# Fitting a nanobody to a DUF2188 domain

The surface covered by this nanobody, on a DUF2188 domain-containing protein, spans the largely hydrophobic end of a helix, the neighboring strands and nearby loops. Nothing here is measured in the laboratory: structures and binding effects alike are computational predictions.

Target: MTEIHYGVVRVAGRWRLIGQGLNLDSYDSRKAATRAALRLTSFASGLGVPVDLHVQDENGGLRRKRISLGGRA

Starting nanobody: EVQLVESGGGLVQTGDSLRLSCAASGSISSSAIMAWFRQAPGKQRELVARVFGNGNTNYADFAKVRFTISRDTAKQTVYLQMSSLRPEDTAVYYCAVLDGIRGYWGQGTQVTVSS

Backbone model:
């Protein structure tokens, strides 16, 4: 089963929401980017696709947050 | 900005067929995931079927035999062919598209199946 991967990472002073394509969204804070990422993962999980969300911590490490919200949208 | 427009809903009788269409205005990637959901009165919205960019499909159990999802990538349109309709299929049917980090919902089209 194909998994969807999203990331919340800090690049060039901005927090970025990224996926597997070229598009990204940018935010002023990790909190804002993470909130947008959670809305996106909820939508994707509603399609029944496994979703992994990776969020960069204060030390630059990526923390995996495996999200499975079921069929509710 | 992308907008999804559903069509093809209506009032039909038990045993009839219907074809729903959902066209995206604005550009979406050919790799976008397109799907149909439905919501009956008093119930939660539920996935009916989805089609991936590579053409692979997946169906809810209730839809596996009677419904077929398909897409026309050139027209940016997803279809739901519904056969042998039953009163329990009565619902608002919603189109959904996930295009990378962009998620979209349509406004829905009513399907009503009389006994």
């Amino acid at each position: 089963m194909t998994e969807i991967h999203y990331g919340v990472v800090r690049v060039a002073g901005r927090w970025r929401l990224i996926g597997q394509g070229l598009n990204l969204d940018s935010y002023d804070s990790r909190k804002a980017a993470t909130r947008a990422a959670l809305r996106l993962t909820s939508f994707a999980s509603g399609l029944g696709v496994p979703v992994d969300l990776h969020v960069q911590d204060e030390n630059g490490g990526l923390r995996r947050k495996r999200i499975s919200l079921g069929g509710r949208a | 900005e992308v907008q999804l427009v559903e069509s093809g809903g209506g009032l039909v009788q038990t045993g009839d067929s219907l074809r729903l269409s959902c066209a995206a205005s604005g550009s979406i990637s050919s790799s976008a995931i397109m799907a149909w959901f439905r919501q009956a009165p008093g119930k939660q919205r539920e996935l009916v079927a989805r089609v991936f960019g590579n053409g692979n499909t997946n169906y809810a159990d209730f839809a596996k035999v009677r419904f077929t999802i398909s897409r026309d990538t050139a027209k940016q349109t997803v279809y739901l062919q519904m056969s042998s309709l039953r009163p329990e299929d009565t619902a608002v049917y919603y189109c959904a598209v996930l295009d990378g980090i962009r998620g979209y919902w349509g406004q829905g089209t009513q399907v009503t199946v009389s006994s």

Numbering is sequential along each chain, and residues are the nanobody's unless marked as the target's. Each design is built on and compared with the template, the best sequence so far.

## Design 1

Problem: What does Gly100Tyr/Arg102His do in the CDR3 loop?

Solution: It is predicted to diminish binding sharply. In the template, Gly100 makes a backbone hydrogen bond to target Tyr6, and Arg102 a salt bridge with target Asp25. The variant has no reliable pose, but short, mostly neutral histidine is plausibly a poor partner for aspartate.

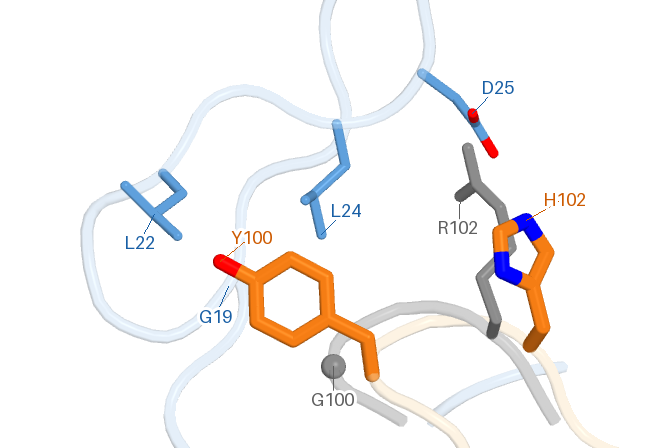
Gly100Tyr/Arg102His near target Leu22, Leu24 and Asp25, with old side chains gray, new ones orange and target residues blue. The close-ups each come from a single predicted structure, whose polar contacts are dashed; a bond that most other predictions lack is treated as absent in the text.

## Design 2

Problem: How does Arg50Ile/Arg102Ser, spanning CDR2 and CDR3, fare?

Solution: Predicted binding is greatly reduced, and the pose is uncertain. Arg50 hydrogen-bonds to the backbone of target Leu47 and Gly48, which an isoleucine side chain cannot do. Serine also lacks the charge for target Asp25, so either loss could be responsible.

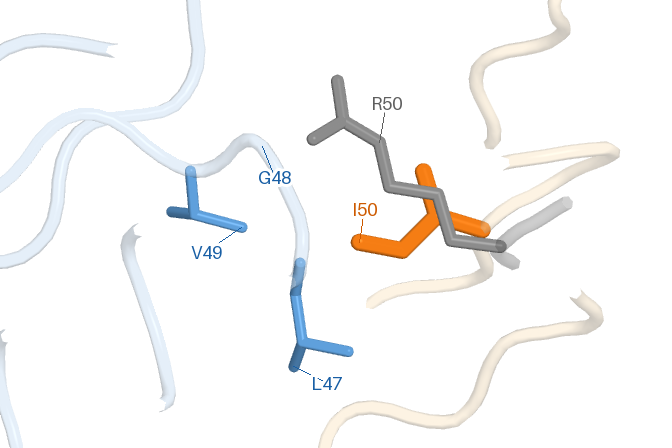
Arg50Ile beside target Leu47, Gly48 and Val49.

## Design 3

Problem: What follows from Arg102Asn/Gly103Trp in CDR3?

Solution: The pair is predicted to destabilize the complex severely, leaving no trustworthy pose. Asparagine cannot form the salt bridge, and tryptophan may be too large where Gly103 only grazes target Phe43.

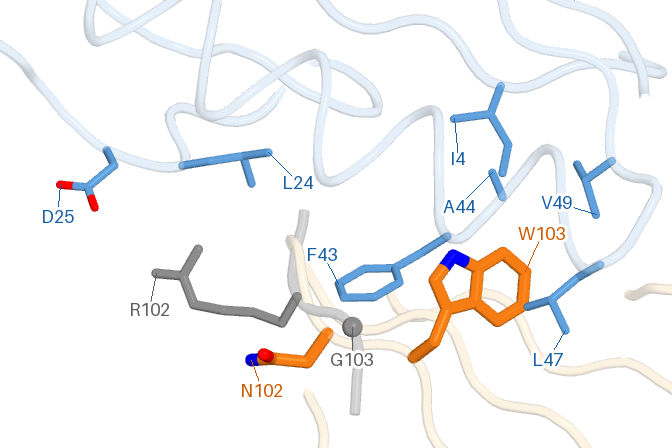
Arg102Asn/Gly103Trp with target Leu24, Asp25 and Phe43.

## Design 4

Problem: How does CDR2 respond to Phe52Met/Asn56Asp?

Solution: This design is predicted to bind more tightly and becomes the template. Phe52 only brushes target Val49, whereas Met52 packs against it and target Thr2, perhaps because its flexible chain fits better than a ring. Framework Leu47 also gains contact with target Leu47. Position 56 has no steady contact before or after, though its contribution cannot be separated.

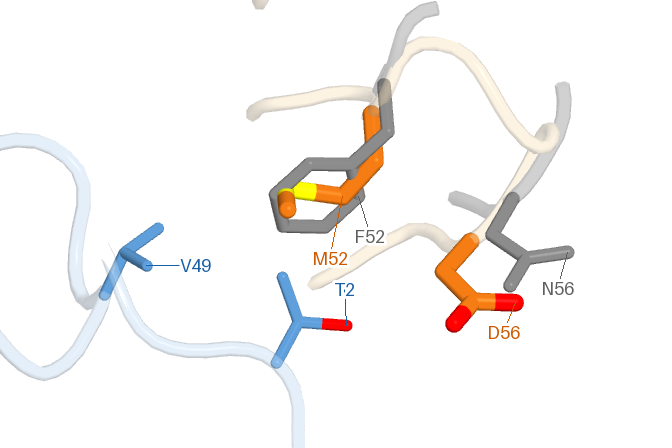
Phe52Met/Asn56Asp with target Thr2 and Val49.

## Design 5

Problem: What about Ile33Thr/Leu98Phe, in CDR1 and CDR3?

Solution: Much weaker binding is predicted. Ile33 and Leu98 both rest on target Leu47; Thr33 hardly reaches it, and Phe98 keeps only target Phe43 and Ala44. The pose shifts, framework Leu47 loses its contact, and Ile101 leaves target Tyr6 and Asn23. Enclosing the target's leucine seems to matter.

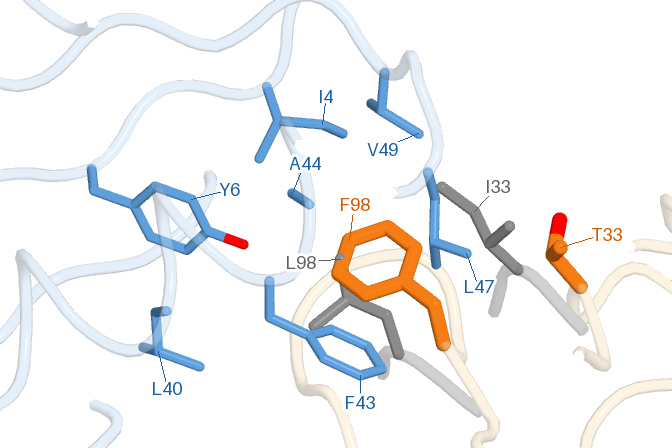
Ile33Thr/Leu98Phe with target Phe43, Ala44 and Leu47.

## Design 6

Problem: What happens with Ile101Tyr/Tyr104His in CDR3?

Solution: Predicted binding falls steeply. Ile101 bridges target Tyr6, Ile18, Asn23, Leu24, Asp25 and Leu40. Tyrosine keeps target Tyr6 and Leu24, adding a backbone hydrogen bond to the former, but otherwise turns to target Ile4, Gln20 and Leu22. Position 104 still skims target Phe43.

The pose moves: Ala96 and Arg102 gain packing, while Met52 and framework Leu47 lose theirs. The ring may win local contacts at the expense of overall fit.

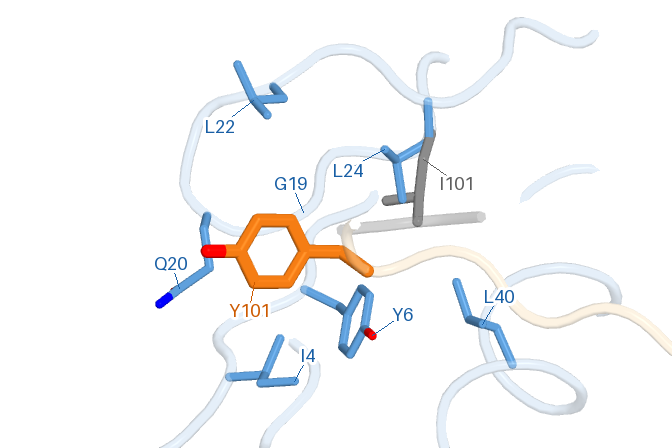
Ile101Tyr among target Ile4, Tyr6, Gln20, Leu22 and Leu24.

## Design 7

Problem: How does Arg50Phe/Leu98Thr, in CDR2 and CDR3, compare?

Solution: It is predicted to bind far more weakly, with no dependable pose. Phenylalanine cannot reproduce Arg50's hydrogen bond to the target Leu47 backbone. Smaller, polar threonine probably covers target Phe43, Ala44 and Leu47 less well than Leu98.

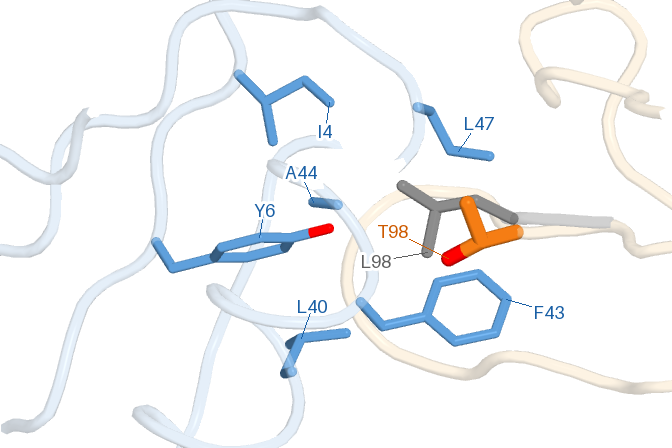
Leu98Thr, overlaid on the template's pose, near target Phe43, Ala44 and Leu47.

## Design 8

Problem: What is the effect of Ile33Leu/Ala96Leu, in CDR1 and CDR3?

Solution: A large loss of binding is predicted, and the pose is unresolved. Ile33 packs against target Leu47, while Ala96 just touches target Phe43. Both positions stay hydrophobic, so altered branching or added bulk may be the cause.

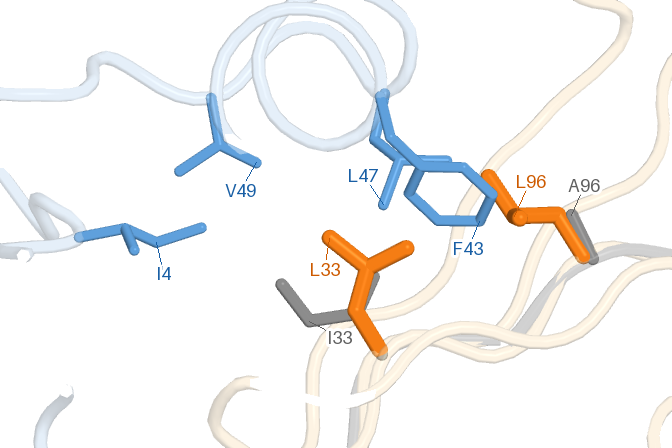
Ile33Leu/Ala96Leu, overlaid on the template's pose, near target Phe43 and Leu47.

## Design 9

Problem: Where does Arg50Val/Val97Ile, in CDR2 and CDR3, lead?

Solution: It is predicted to destabilize the complex greatly. No convincing pose emerges. Val97 has only marginal contact with target Phe43, so suspicion falls on position 50, where valine can neither donate arginine's hydrogen bond nor match its reach toward target Val49.

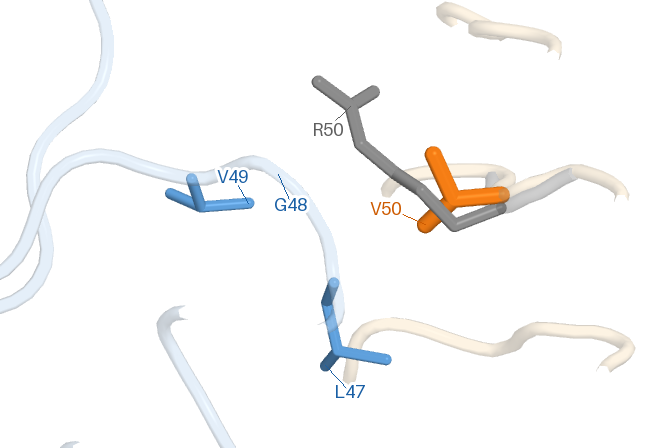
Arg50Val, overlaid on the template's pose, beside target Leu47, Gly48 and Val49.

## Design 10

Problem: What comes of Asn58Leu/Gly103Pro, in CDR2 and CDR3?

Solution: The pair is predicted to boost binding, and the template now includes it. Where glycine grazes target Phe43, proline's compact ring packs against target Leu40 and Phe43, and may stiffen the loop. Position 58 still only brushes target Gly48, while Arg50 gains packing on target Leu47. Neither substitution is tested alone.

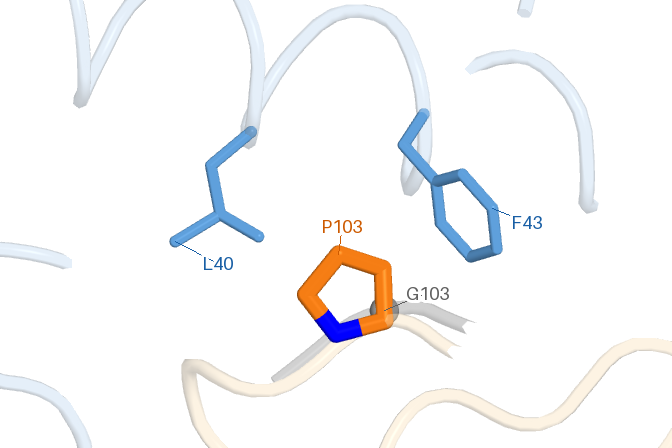
Gly103Pro against target Leu40 and Phe43.

## Design 11

Problem: How does Asn54Phe/Ala96Leu, in CDR2 and CDR3, perform?

Solution: Predicted binding is heavily reduced, without a credible pose. Asn54 and Ala96 lightly touch target Thr2 and Phe43, respectively. Leu96 also appears in Design 8, suggesting limited room there, although Phe54 may contribute.

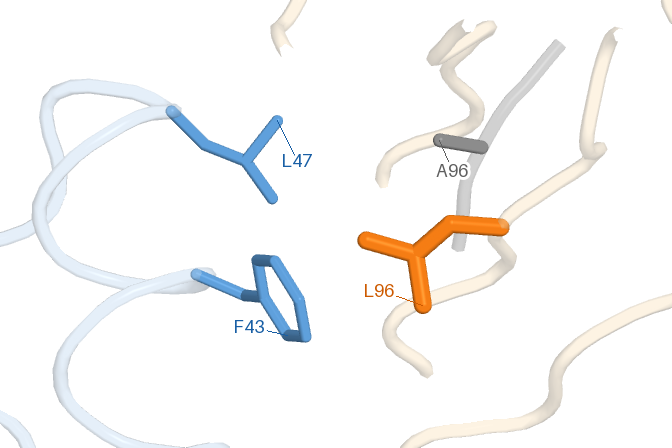
Ala96Leu near target Phe43 and Leu47.

## Design 12

Problem: What does Asn54Asp/Pro103Gly, in CDR2 and CDR3, change?

Solution: Predicted binding is essentially unchanged, so the template stays. Asp54 loses a faint contact with target Thr2, and glycine gives up proline's packing on target Leu40 and Phe43. The contacts do not explain the tie, which cautions against crediting proline alone for Design 10.

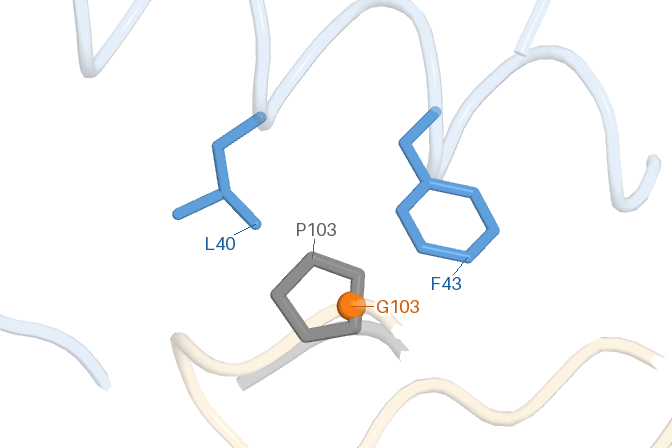
Pro103Gly beside target Leu40 and Phe43.

## Design 13

Problem: What results from Leu98Ile/Pro103Phe in CDR3?

Solution: The design is predicted to bind much more weakly and cannot be placed with confidence. Both original residues lie against the target helix at Phe43. Isoleucine branches closer to the backbone and phenylalanine is bulkier than proline, so either may spoil that fit.

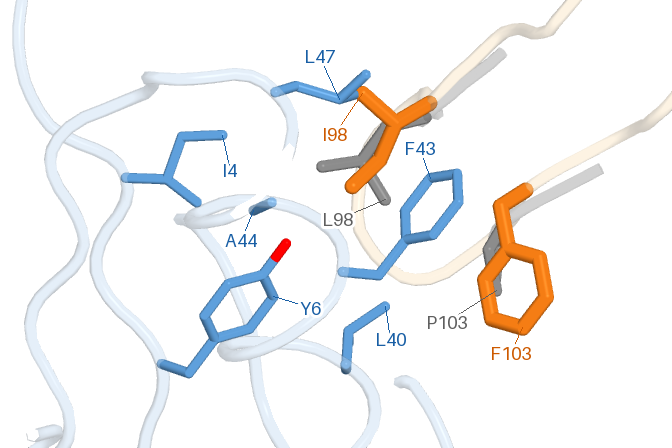
Leu98Ile/Pro103Phe with target Leu40, Phe43, Ala44 and Leu47.

## Design 14

Problem: How does CDR3 take Ala96Asn/Gly100Glu?

Solution: These substitutions are predicted to diminish binding substantially. Asn96 packs more fully on target Phe43 than alanine does, but Glu100 loses the backbone hydrogen bond to target Tyr6, and Ile33 leaves target Leu47. Glutamate merely skims target Ile4 and Leu22, nonpolar neighbors that probably suit its charge poorly.

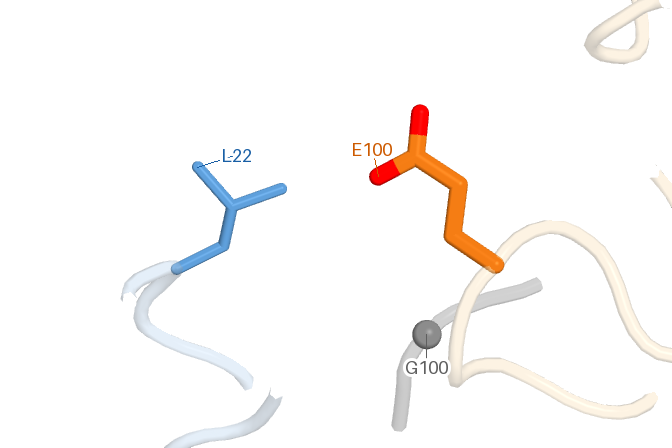
Gly100Glu near target Leu22.

## Design 15

Problem: What about Asp56Gly/Arg102Ile, in CDR2 and CDR3?

Solution: Predicted binding drops sharply. Position 56 gives up only a glancing contact with target Thr2, whereas Ile102 loses the salt bridge to target Asp25 and finds no steady replacement. That lost charge pairing is the likelier cause.

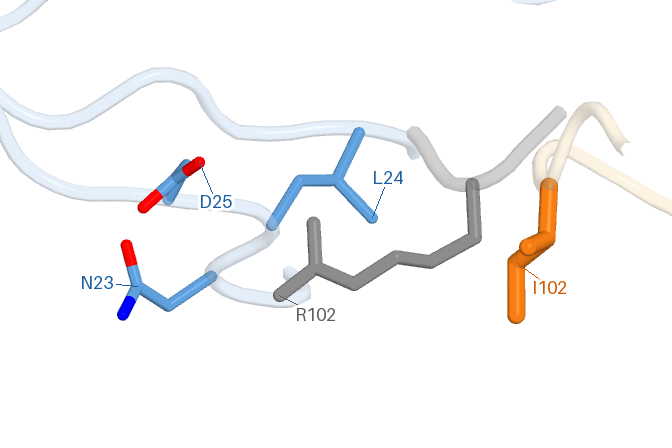
Arg102Ile near target Asn23, Leu24 and Asp25.

## Design 16

Problem: What does Asp56Ser/Leu58Lys do in CDR2?

Solution: Predicted binding stays about level, and the template is retained. Ser56 has no steady contact. Lys58 packs on target Gly48, which leucine only brushes, and Arg50 gains target Val49. However, lysine lies near the like charge of target Arg72, and repulsion may offset the packing.

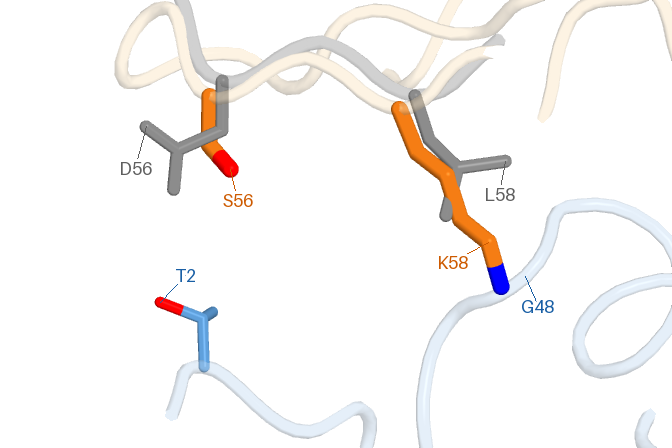
Asp56Ser/Leu58Lys with target Thr2 and Gly48.

## Design 17

Problem: How does Leu58Ile/Gly100Leu, in CDR2 and CDR3, fare?

Solution: It is predicted to destabilize the complex markedly. Ile58 remains marginal at target Gly48. Leu100 keeps the backbone bond to target Tyr6 and adds packing on target Asn23, yet Met52 loses target Val49. The contacts explain little here; the loop may need glycine's small size or backbone freedom.

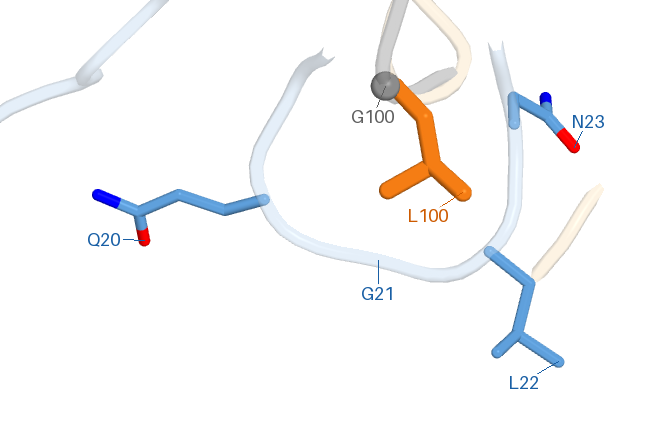
Gly100Leu near target Gln20, Leu22 and Asn23.

## Design 18

Problem: What follows from Ala35Trp/Met52Leu, in CDR1 and CDR2?

Solution: Far weaker binding is predicted, and no pose is reliable. Tryptophan may crowd target Leu47, which Ala35 just reaches, while branched leucine may not reproduce methionine's fit against target Thr2 and Val49.

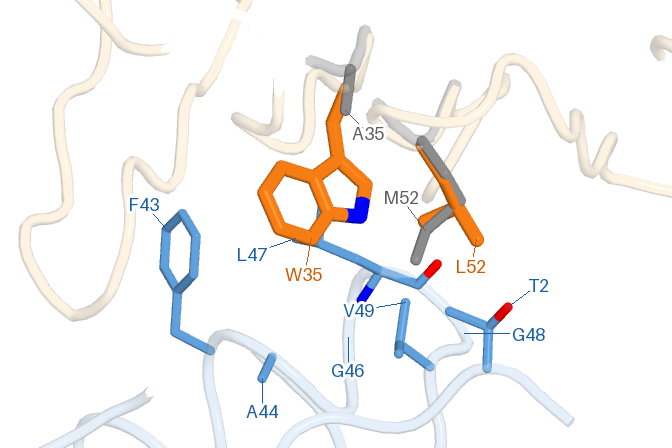
Ala35Trp/Met52Leu, overlaid on the template's pose, with target Thr2, Leu47 and Val49.

## The final design

The best overall is Design 10, carrying Phe52Met/Asn56Asp/Asn58Leu/Gly103Pro. It is predicted to bind far more tightly than the starting nanobody, with moderate confidence in the modelled interface.

Final nanobody: EVQLVESGGGLVQTGDSLRLSCAASGSISSSAIMAWFRQAPGKQRELVARVMGNGDTLYADFAKVRFTISRDTAKQTVYLQMSSLRPEDTAVYYCAVLDGIRPYWGQGTQVTVSS

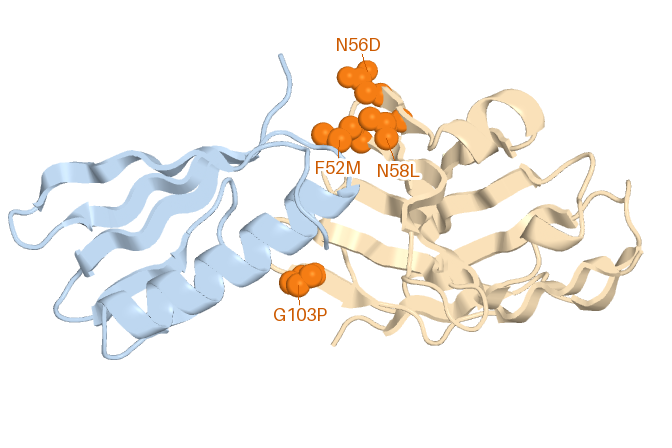
The final complex, with the target pale blue, the nanobody pale orange and side chains that differ from the start as orange spheres.

## What this target wants

The predictions favor a closely fitted hydrophobic cover for the target helix. Ile33, Phe37, Leu47 and Leu98 surround target Leu47, while Leu98, Pro103 and Trp105 meet target Phe43. Aliphatic Ile101 links the helix to the strands, and flexible Met52 reaches target Thr2 and Val49.

They also favor keeping the polar anchors: Arg50 for the target backbone at Leu47 and Gly48, Arg102 for target Asp25, and Gly100 for its backbone bond to target Tyr6. Positions 54, 56 and 58 appear more permissive, and 103 accepts proline or glycine.

Since substitutions come in pairs, individual causes remain inferences. The pattern argues against replacing either arginine, reshaping Ile33, Leu98 or Ile101, enlarging Ala35, Ala96 or Gly100, and placing an aromatic ring at 103.